# Shaping a nanobody against a DUF5071 protein

Our target was a DUF5071 domain-containing protein from Bacteroidota.

Target sequence: MQPQLPKHKGDLEAIADLKNYSYEQVKPIVPELLTWLQDLNWPVAGPIALYLQSIAKHITDDIIAILRGQDEVWKYWLVLVFGTNATAPIDPKLLAEFKRIATQPTKAEIAEETQELALEVIKKTKT

Starting nanobody, numbered sequentially along the chain: DVQLQASGGGSVQAGGSLRLSCVASQNVFNLGVMGWYRQVPGSQRERVALIFNFGTNYAGSVEGRFTISRDNAKNSIYLQMNNLKPEDSAVYYCRAGLRNSYWGQGTQVTVSS

In silico complex, binder last:
């Protein structure tokens, strides 16, 4: 069986079994799955976010590519989903990018309050 | 247009509790992320709690003491505030959305020692 992408923002049926797939099975579609986190009020965004959290250690480079991009709301969601609300220890490479946002934010990252989320990630990861 | 009406503020002694309410003019499920923010005069508004379809998020200073909840049938979100401290004194605002944000008017919370 192959994992499927949603056909539209409400296509919960297409992703109903997503949680049962391994990273190796979804690897080719990870960039597309991440696009569904551009707006977390979409019905499919929640289940997809929870699934991607479970494989976060495997998709660090995909996440970082978005964090270095220009869609400031998408970046905010990714810091929230994979940072402040992370369900497992954060991969050191991803944590380094959160530290960059916290300590050397762009003007847009400040204005969209993404820096504030990143600062909280840093506080939460201290022991 | 979305209108948000916050209420439930007041004065309490430290250690006390308050419950804030925010009623939206339309279905809160359709508003995406909602949340509570607070502001002390002279400071920037700060995030207190967020609620979204698959979870919540709390500022570290309130985690374990505050609980955000949603009642879609009443078009409302709530903030249960327990074990209040003087540093929780602020004007509290509810917010809907991120790309296009809607803000309620504030409700004052005052915690005396």
């Amino acid at each position: 069986m192959q994992p499927q992408l949603p056909k539209h923002k409400g296509d919960l049926e297409a992703i109903a079994d997503l949680k049962n797939y391994s990273y190796e099975q979804v690897k080719p579609i990870v960039p597309e799955l991440l696009t569904w986190l551009q707006d977390l009020n979409w019905p499919v965004a929640g289940p997809i976010a929870l699934y991607l959290q479970s494989i976060a250690k495997h998709i660090t480079d995909d996440i970082i590519a978005i964090l270095r991009g220009q869609d400031e709301v998408w970046k905010y969601w990714l810091v929230l989903v994979f940072g402040t609300n992370a369900t497992a220890p954060i991969d050191p490479k991803l944590l380094a990018e959160f530290k960059r946002i916290a300590t050397q934010p762009t003007k847009a990252e400040i204005a969209e309050e993404t820096q504030e989320l990143a600062l909280e990630v840093i506080k939460k990861t201290k022991t | 247009d979305v209108q948000l009406q916050a209420s439930g503020g007041g004065s309490v002694q430290a250690g006390g509790s308050l419950r804030l309410s925010c009623v939206a003019s339309q279905n809160v499920f359709n508003l995406g992320v909602m949340g509570w923010y607070r502001q002390v005069p002279g400071s920037q508004r700060e995030r207190v709690a967020l609620i979204f379809n698959f979870g919540t998020n709390y500022a570290g200073s309130v985690e374990g003491r505050f609980t955000i909840s949603r009642d879609n049938a009443k078009n409302s979100i709530y903030l249960q505030m327990n074990n209040l401290k003087p540093e929780d004194s602020a004007v509290y605002y509810c917010r809907a959305g991120l790309r296009n944000s809607y803000w309620g008017q504030g409700t004052q919370v005052t915690v005396s020692s």

All structures and binding outcomes here were predicted by computation, not measured.

## 1. Leu98→Ala

We began in the binder's CDR3, where Leu98 lay against the target's Tyr76 and Trp77. With Leu98→Ala, the predicted interface was far better than the starting one. Alanine nestled among the target's Asp39, Leu40, Asn41 and Trp77, while binder Val33 gained a backbone hydrogen bond to that asparagine. The smaller side chain probably let the binder settle against the target's loop. Ala98 was carried forward.

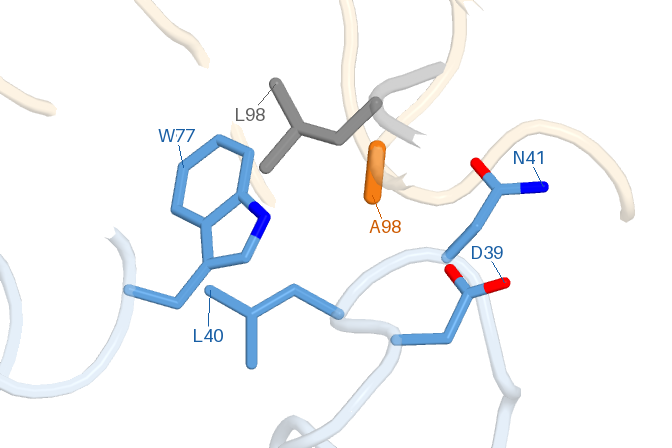
Leu98→Ala, with the old binder overlaid on the new pose: old side chain gray, new orange, and target Asp39, Leu40, Asn41 and Trp77 blue. In every panel, a dashed line is a polar contact in that particular model; some don't hold up in repeat predictions, and the text doesn't count them.

## 2. Gly32→Thr, Leu50→Phe

The binder's Gly32 hydrogen-bonded through its backbone to target Asn41, and its Leu50 touched target Trp77. Predicted affinity for this design was severely compromised. Threonine bonded to the backbone of target Leu40 and phenylalanine spread over the helix, but binder Ala98 lost its loop contacts. Added bulk at either position may have displaced it.

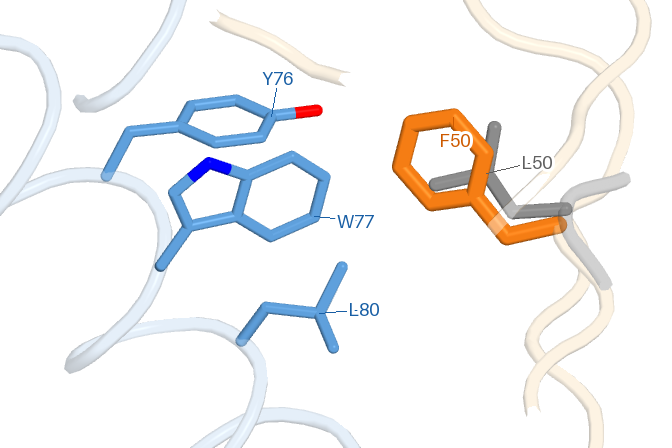
Leu50→Phe beside target Tyr76, Trp77 and Leu80.

## 3. Phe52→Trp, Asn53→Arg, Phe54→Leu, Arg99→Tyr

The two phenylalanines covered a hydrophobic patch around target Leu40, the asparagine grazed its edge, and the arginine formed a salt bridge with target Asp71. These substitutions were expected to lower affinity sharply. No reliable pose emerged, so losing the salt bridge was only one possible cause.

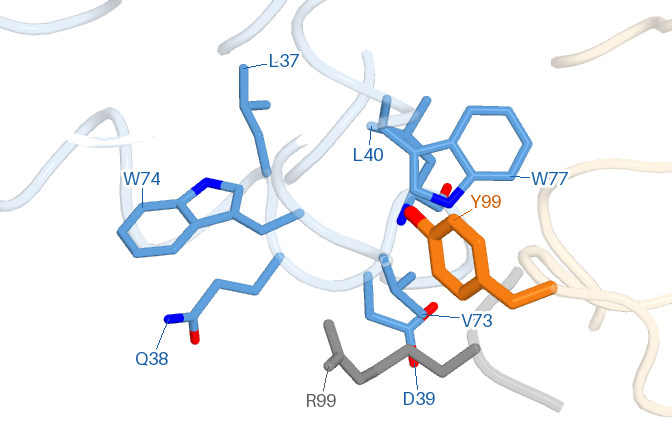
Arg99→Tyr overlaid on the earlier pose, near target Gln38, Asp39 and Val73.

## 4. Leu31→Ile, Leu50→Met

Binder Leu31 brushed target Asn41, while binder Leu50 rested on target Trp77. Relative to the best design so far, this pair made a much poorer predicted binder. Methionine reached target Leu80 instead, and binder Asn57 and Ala98 both lost contacts. Perhaps leucine's branched shape had helped seat the interface.

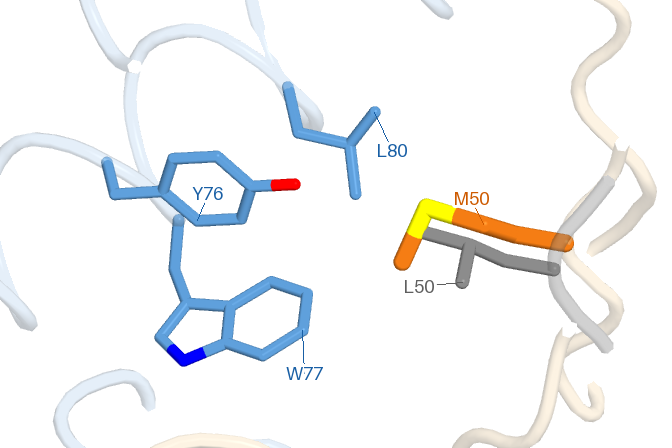
Leu50→Met near target Tyr76, Trp77 and Leu80.

## 5. Asn30→Asp, Ser101→Gly

Neither original residue touched the target steadily. The modelled interface was far worse than that of the best design so far. The replacements made no steady contact either, yet binder Leu50 and Ala98 lost packing, and binder Arg99 reached toward target Glu112. Direct contacts did not explain this; altered charge or loop flexibility might.

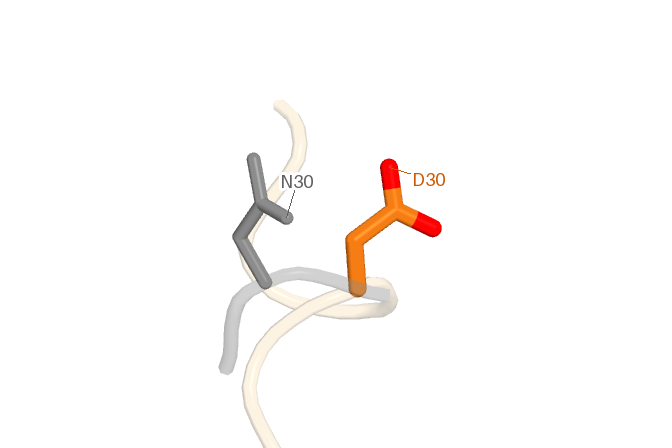
Asn30→Asp, with no target residue close enough to draw.

## 6. Phe29→Tyr, Leu31→Met, Phe52→Met, Asn53→Ser

In the binder, Phe29 had no steady contact, Leu31 and Asn53 had only glancing ones, and Phe52 lay against target Leu40, Trp77 and Leu80. Predicted affinity improved. Binder Met31 now packed against target Asn41, Met52 kept only target Leu80, and binder Arg99 gained a backbone hydrogen bond to target Asp39. Flexible methionines may have eased the fit, though no substitution could be credited alone. All four were kept.

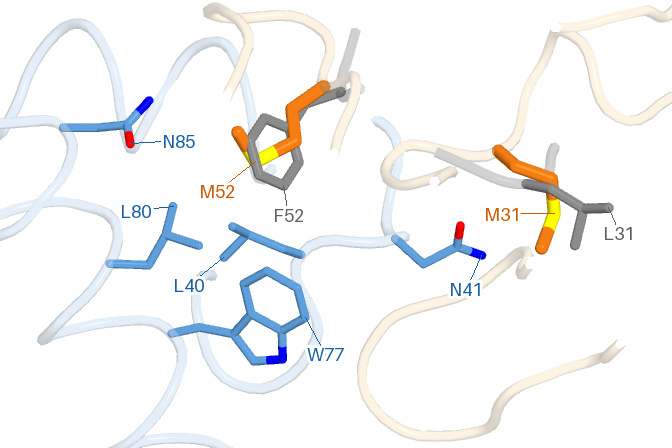
Phe52→Met and Leu31→Met among target Leu40, Asn41, Trp77 and Leu80.

## 7. Asn30→Ser, Ser53→Trp, Phe54→Trp, Ala98→Phe

Binder Asn30 and Ser53 skimmed the surface, Phe54 filled the patch around target Ala49 and Val81, and Ala98 met target Leu40 and Trp77. The substitutions were expected to lower affinity greatly. Binder Trp54 covered less of the patch, Phe98 left the target's loop for its helix, and binder Met31 and Met52 lost their packing. Three enlarged side chains were probably too much to accommodate.

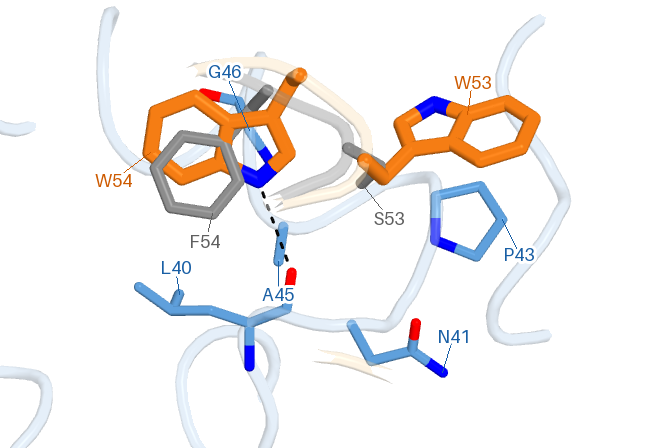
Phe54→Trp and Ser53→Trp near target Leu40, Asn41, Pro43 and Gly46, with the old binder overlaid on the new pose.

## 8. Val33→Phe

Val33, in CDR1, sat against target Leu40 and Trp77. Val33→Phe made a poorer predicted binder than the best design so far. The ring kept both partners and added target Asn41, but binder Leu50 slipped from target Trp77 to Leu80. The ring may have crowded its neighbour, at a cost the new contacts did not repay.

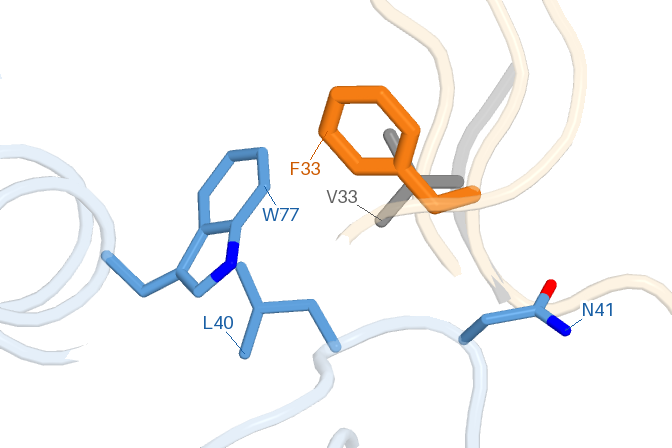
Val33→Phe beside target Leu40, Asn41 and Trp77.

## 9. Gly32→Leu, Leu50→Arg, Asn57→His, Gly97→Ala

Both glycines lay by target Asn41, the leucine touched target Trp77, and the asparagine hydrogen-bonded to target Thr84 and Asn85. The predicted interface was far worse than that of the best design so far. The binder could not be placed with confidence. Crowding, a charge on hydrophobic surface and broken hydrogen bonds were all plausible causes.

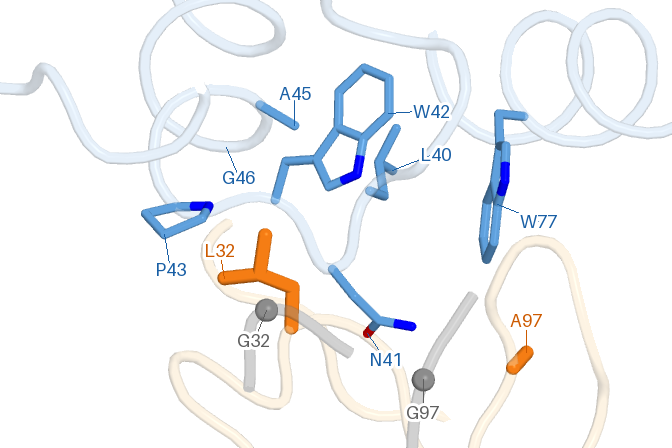
Gly32→Leu and Gly97→Ala near target Leu40, Asn41, Trp42 and Trp77.

## 10. Asn30→Phe

Back in CDR1, Asn30 just reached target Asn41. Predicted affinity with Asn30→Phe was essentially unaltered. The ring found no steady partner, which suggested that it had little hydrophobic surface to bury against. The substitution was not kept.

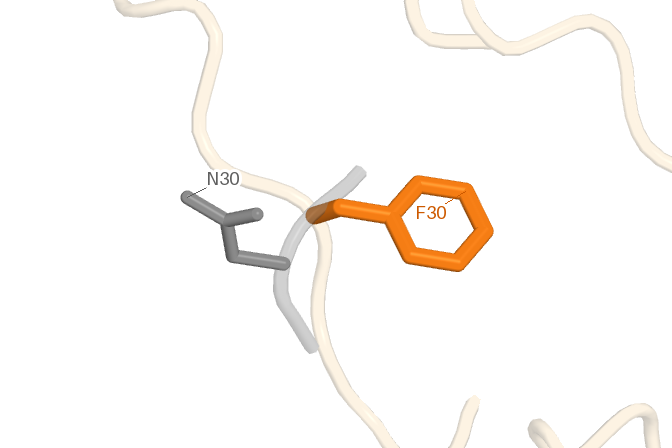
Asn30→Phe, with no target residue near enough to show.

## 11. Asn57→Gly

Asn57, in CDR2, leaned on the target's Leu80 and hydrogen-bonded to its Thr84 and Asn85. Asn57→Gly was expected to lower affinity substantially. Those contacts vanished, and binder Gly32, Ala98 and Arg99 lost others across the interface. An amide can both donate and accept hydrogen bonds, and this one apparently steadied the whole pose.

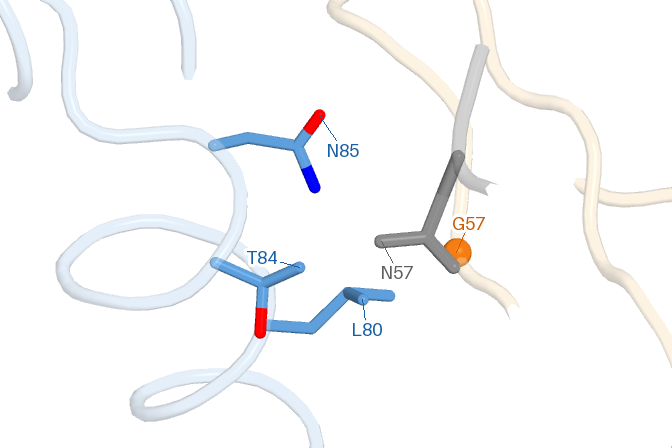
Asn57→Gly beside target Leu80, Thr84 and Asn85.

## 12. Leu50→Phe, Phe54→Val, Tyr58→Phe, Arg99→Lys

The leucine touched target Trp77, the phenylalanine spanned target Leu40 and Val81, the tyrosine grazed target Glu120, and the arginine paired with target Asp71. This design was a much poorer predicted binder than the best so far. Binder Phe50 and Val54 gave up those partners, and lysine paired with target Glu112 instead. Keeping the positive charge had not preserved the original salt bridge, though any of the substitutions could have contributed.

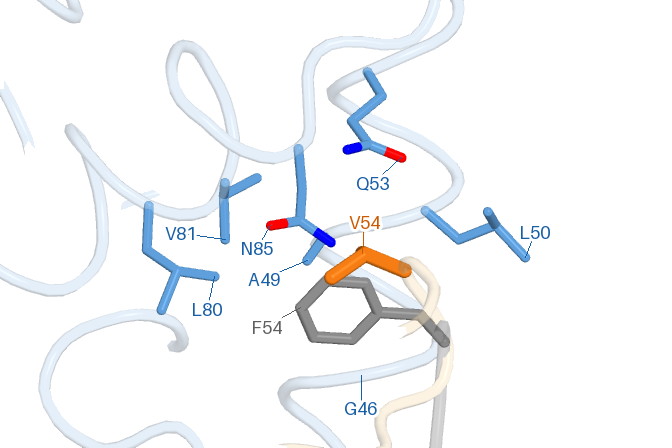
Phe54→Val near target Ala49, Leu50, Gln53 and Asn85.

## 13. Tyr29→Phe, Ser53→Asn, Asn57→Ser, Ala98→Leu

Binder Tyr29 and Ser53 made little or no contact, Asn57 bonded to target Thr84 and Asn85, and binder Ala98 touched target Leu40 and Trp77. The computed interface was far worse than that of the best design so far. Binder Ser57 scarcely reached target Asn85, and the new leucine missed target Leu40. Plausibly one was too short and the other too large.

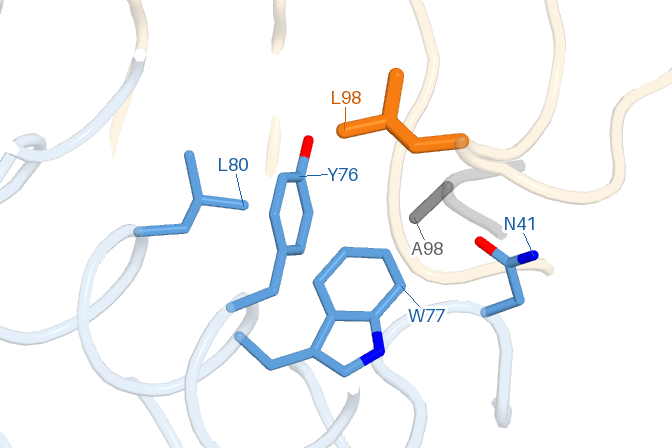
Ala98→Leu near target Asn41, Tyr76 and Trp77, with the old binder overlaid on the new pose.

## 14. Ala59→Tyr

Binder Ala59 lightly touched target Glu120. Predicted affinity with Ala59→Tyr was badly compromised. There was no dependable pose to inspect, but a large ring may simply have lacked room beside that helix.

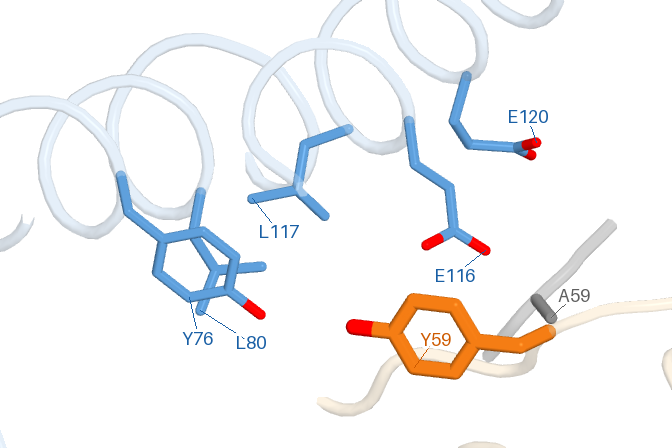
Ala59→Tyr near target Glu116, Leu117 and Glu120.

## 15. Ala98→Leu

Here binder Ala98, lying against target Leu40 and Trp77, changed alone. Ala98→Leu was expected to lower affinity steeply. Leucine left the target's Leu40 and lay along its Val73, Tyr76 and Trp77, while binder Met31 and Leu50 lost their packing. This mirrored the first design and strengthened the case for a small residue here.

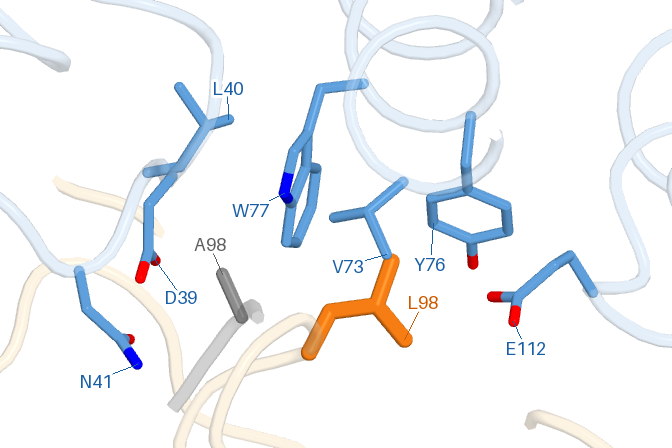
Ala98→Leu among target Leu40, Val73, Tyr76 and Trp77.

## 16. Val28→Ile, Val33→Leu

Binder Val28 had no steady contact, while Val33 touched target Leu40 and Trp77. The pair made a better predicted binder than the best design so far. Binder Leu33 kept both partners and added a backbone hydrogen bond to target Asn41; the isoleucine stayed clear. Leucine, perhaps a snugger fit than valine and more adaptable than phenylalanine, seemed the likelier contributor, but was never tried alone. Both were kept.

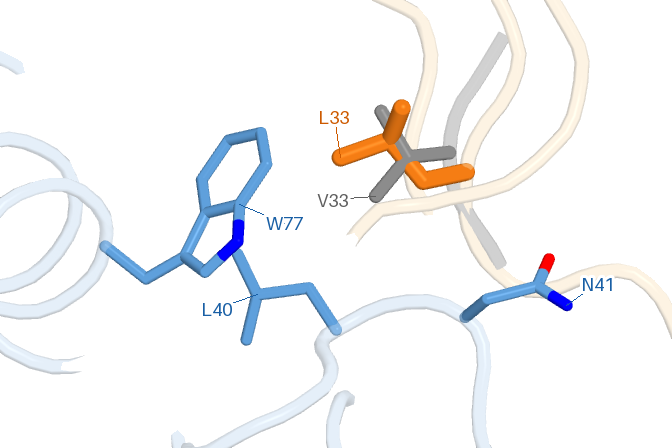
Val33→Leu beside target Leu40, Asn41 and Trp77.

## 17. Gly32→Asn, Ser53→Asp

Binder Gly32 held target Asn41 through backbone hydrogen bonds, and binder Ser53 brushed target Gly46 and Pro47. The predicted interface was about equal to that of the best design so far. The new asparagine still bonded to target Asn41 and the aspartate stayed peripheral, so the interactions that mattered probably survived. Neither was kept.

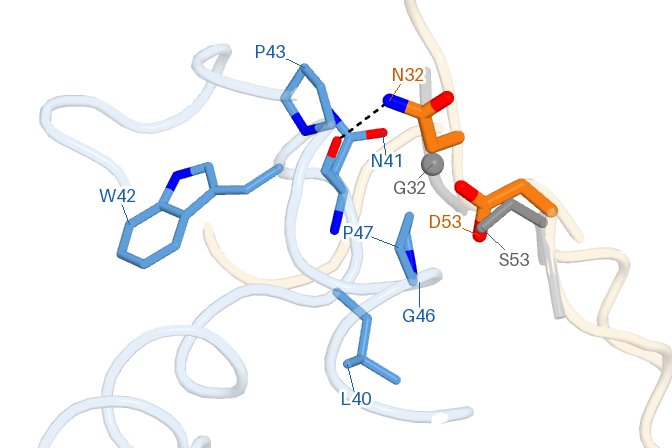
Gly32→Asn and Ser53→Asp near target Asn41, Pro43, Gly46 and Pro47.

## What this target wanted

The best design overall was design 16, predicted to bind far better than the start. It carried Val28→Ile, Phe29→Tyr, Leu31→Met, Val33→Leu, Phe52→Met, Asn53→Ser and Leu98→Ala.

Its sequence: DVQLQASGGGSVQAGGSLRLSCVASQNIYNMGLMGWYRQVPGSQRERVALIMSFGTNYAGSVEGRFTISRDNAKNSIYLQMNNLKPEDSAVYYCRAGARNSYWGQGTQVTVSS

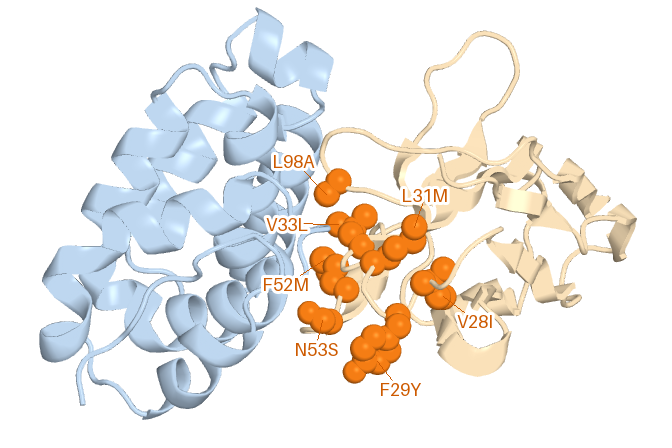
The final complex, target pale blue and binder pale orange, with side chains that differ from the start as orange spheres.

So what should we take away? The predictions favored a close fit against the target's Leu40, Asn41 and Trp77. In the binder, that meant a small alanine at 98, medium aliphatic side chains at 33 and 50, and backbone hydrogen bonds from 32 and 33.

They also favored the amide of binder Asn57 facing target Thr84 and Asn85. The best design had methionine at 52 on target Leu80, phenylalanine at 54 in the hydrophobic patch, and arginine at 99 paired with target Asp71, although these positions were only changed in groups. Binder Arg47, never varied, formed salt bridges with target Glu116 and Glu120.

The predictions disfavored bulk at binder position 98, phenylalanine at 33, tyrosine at 59 and removal of the amide at 57. New contacts often failed to help when they came at the expense of the packing around target Leu40 and Trp77.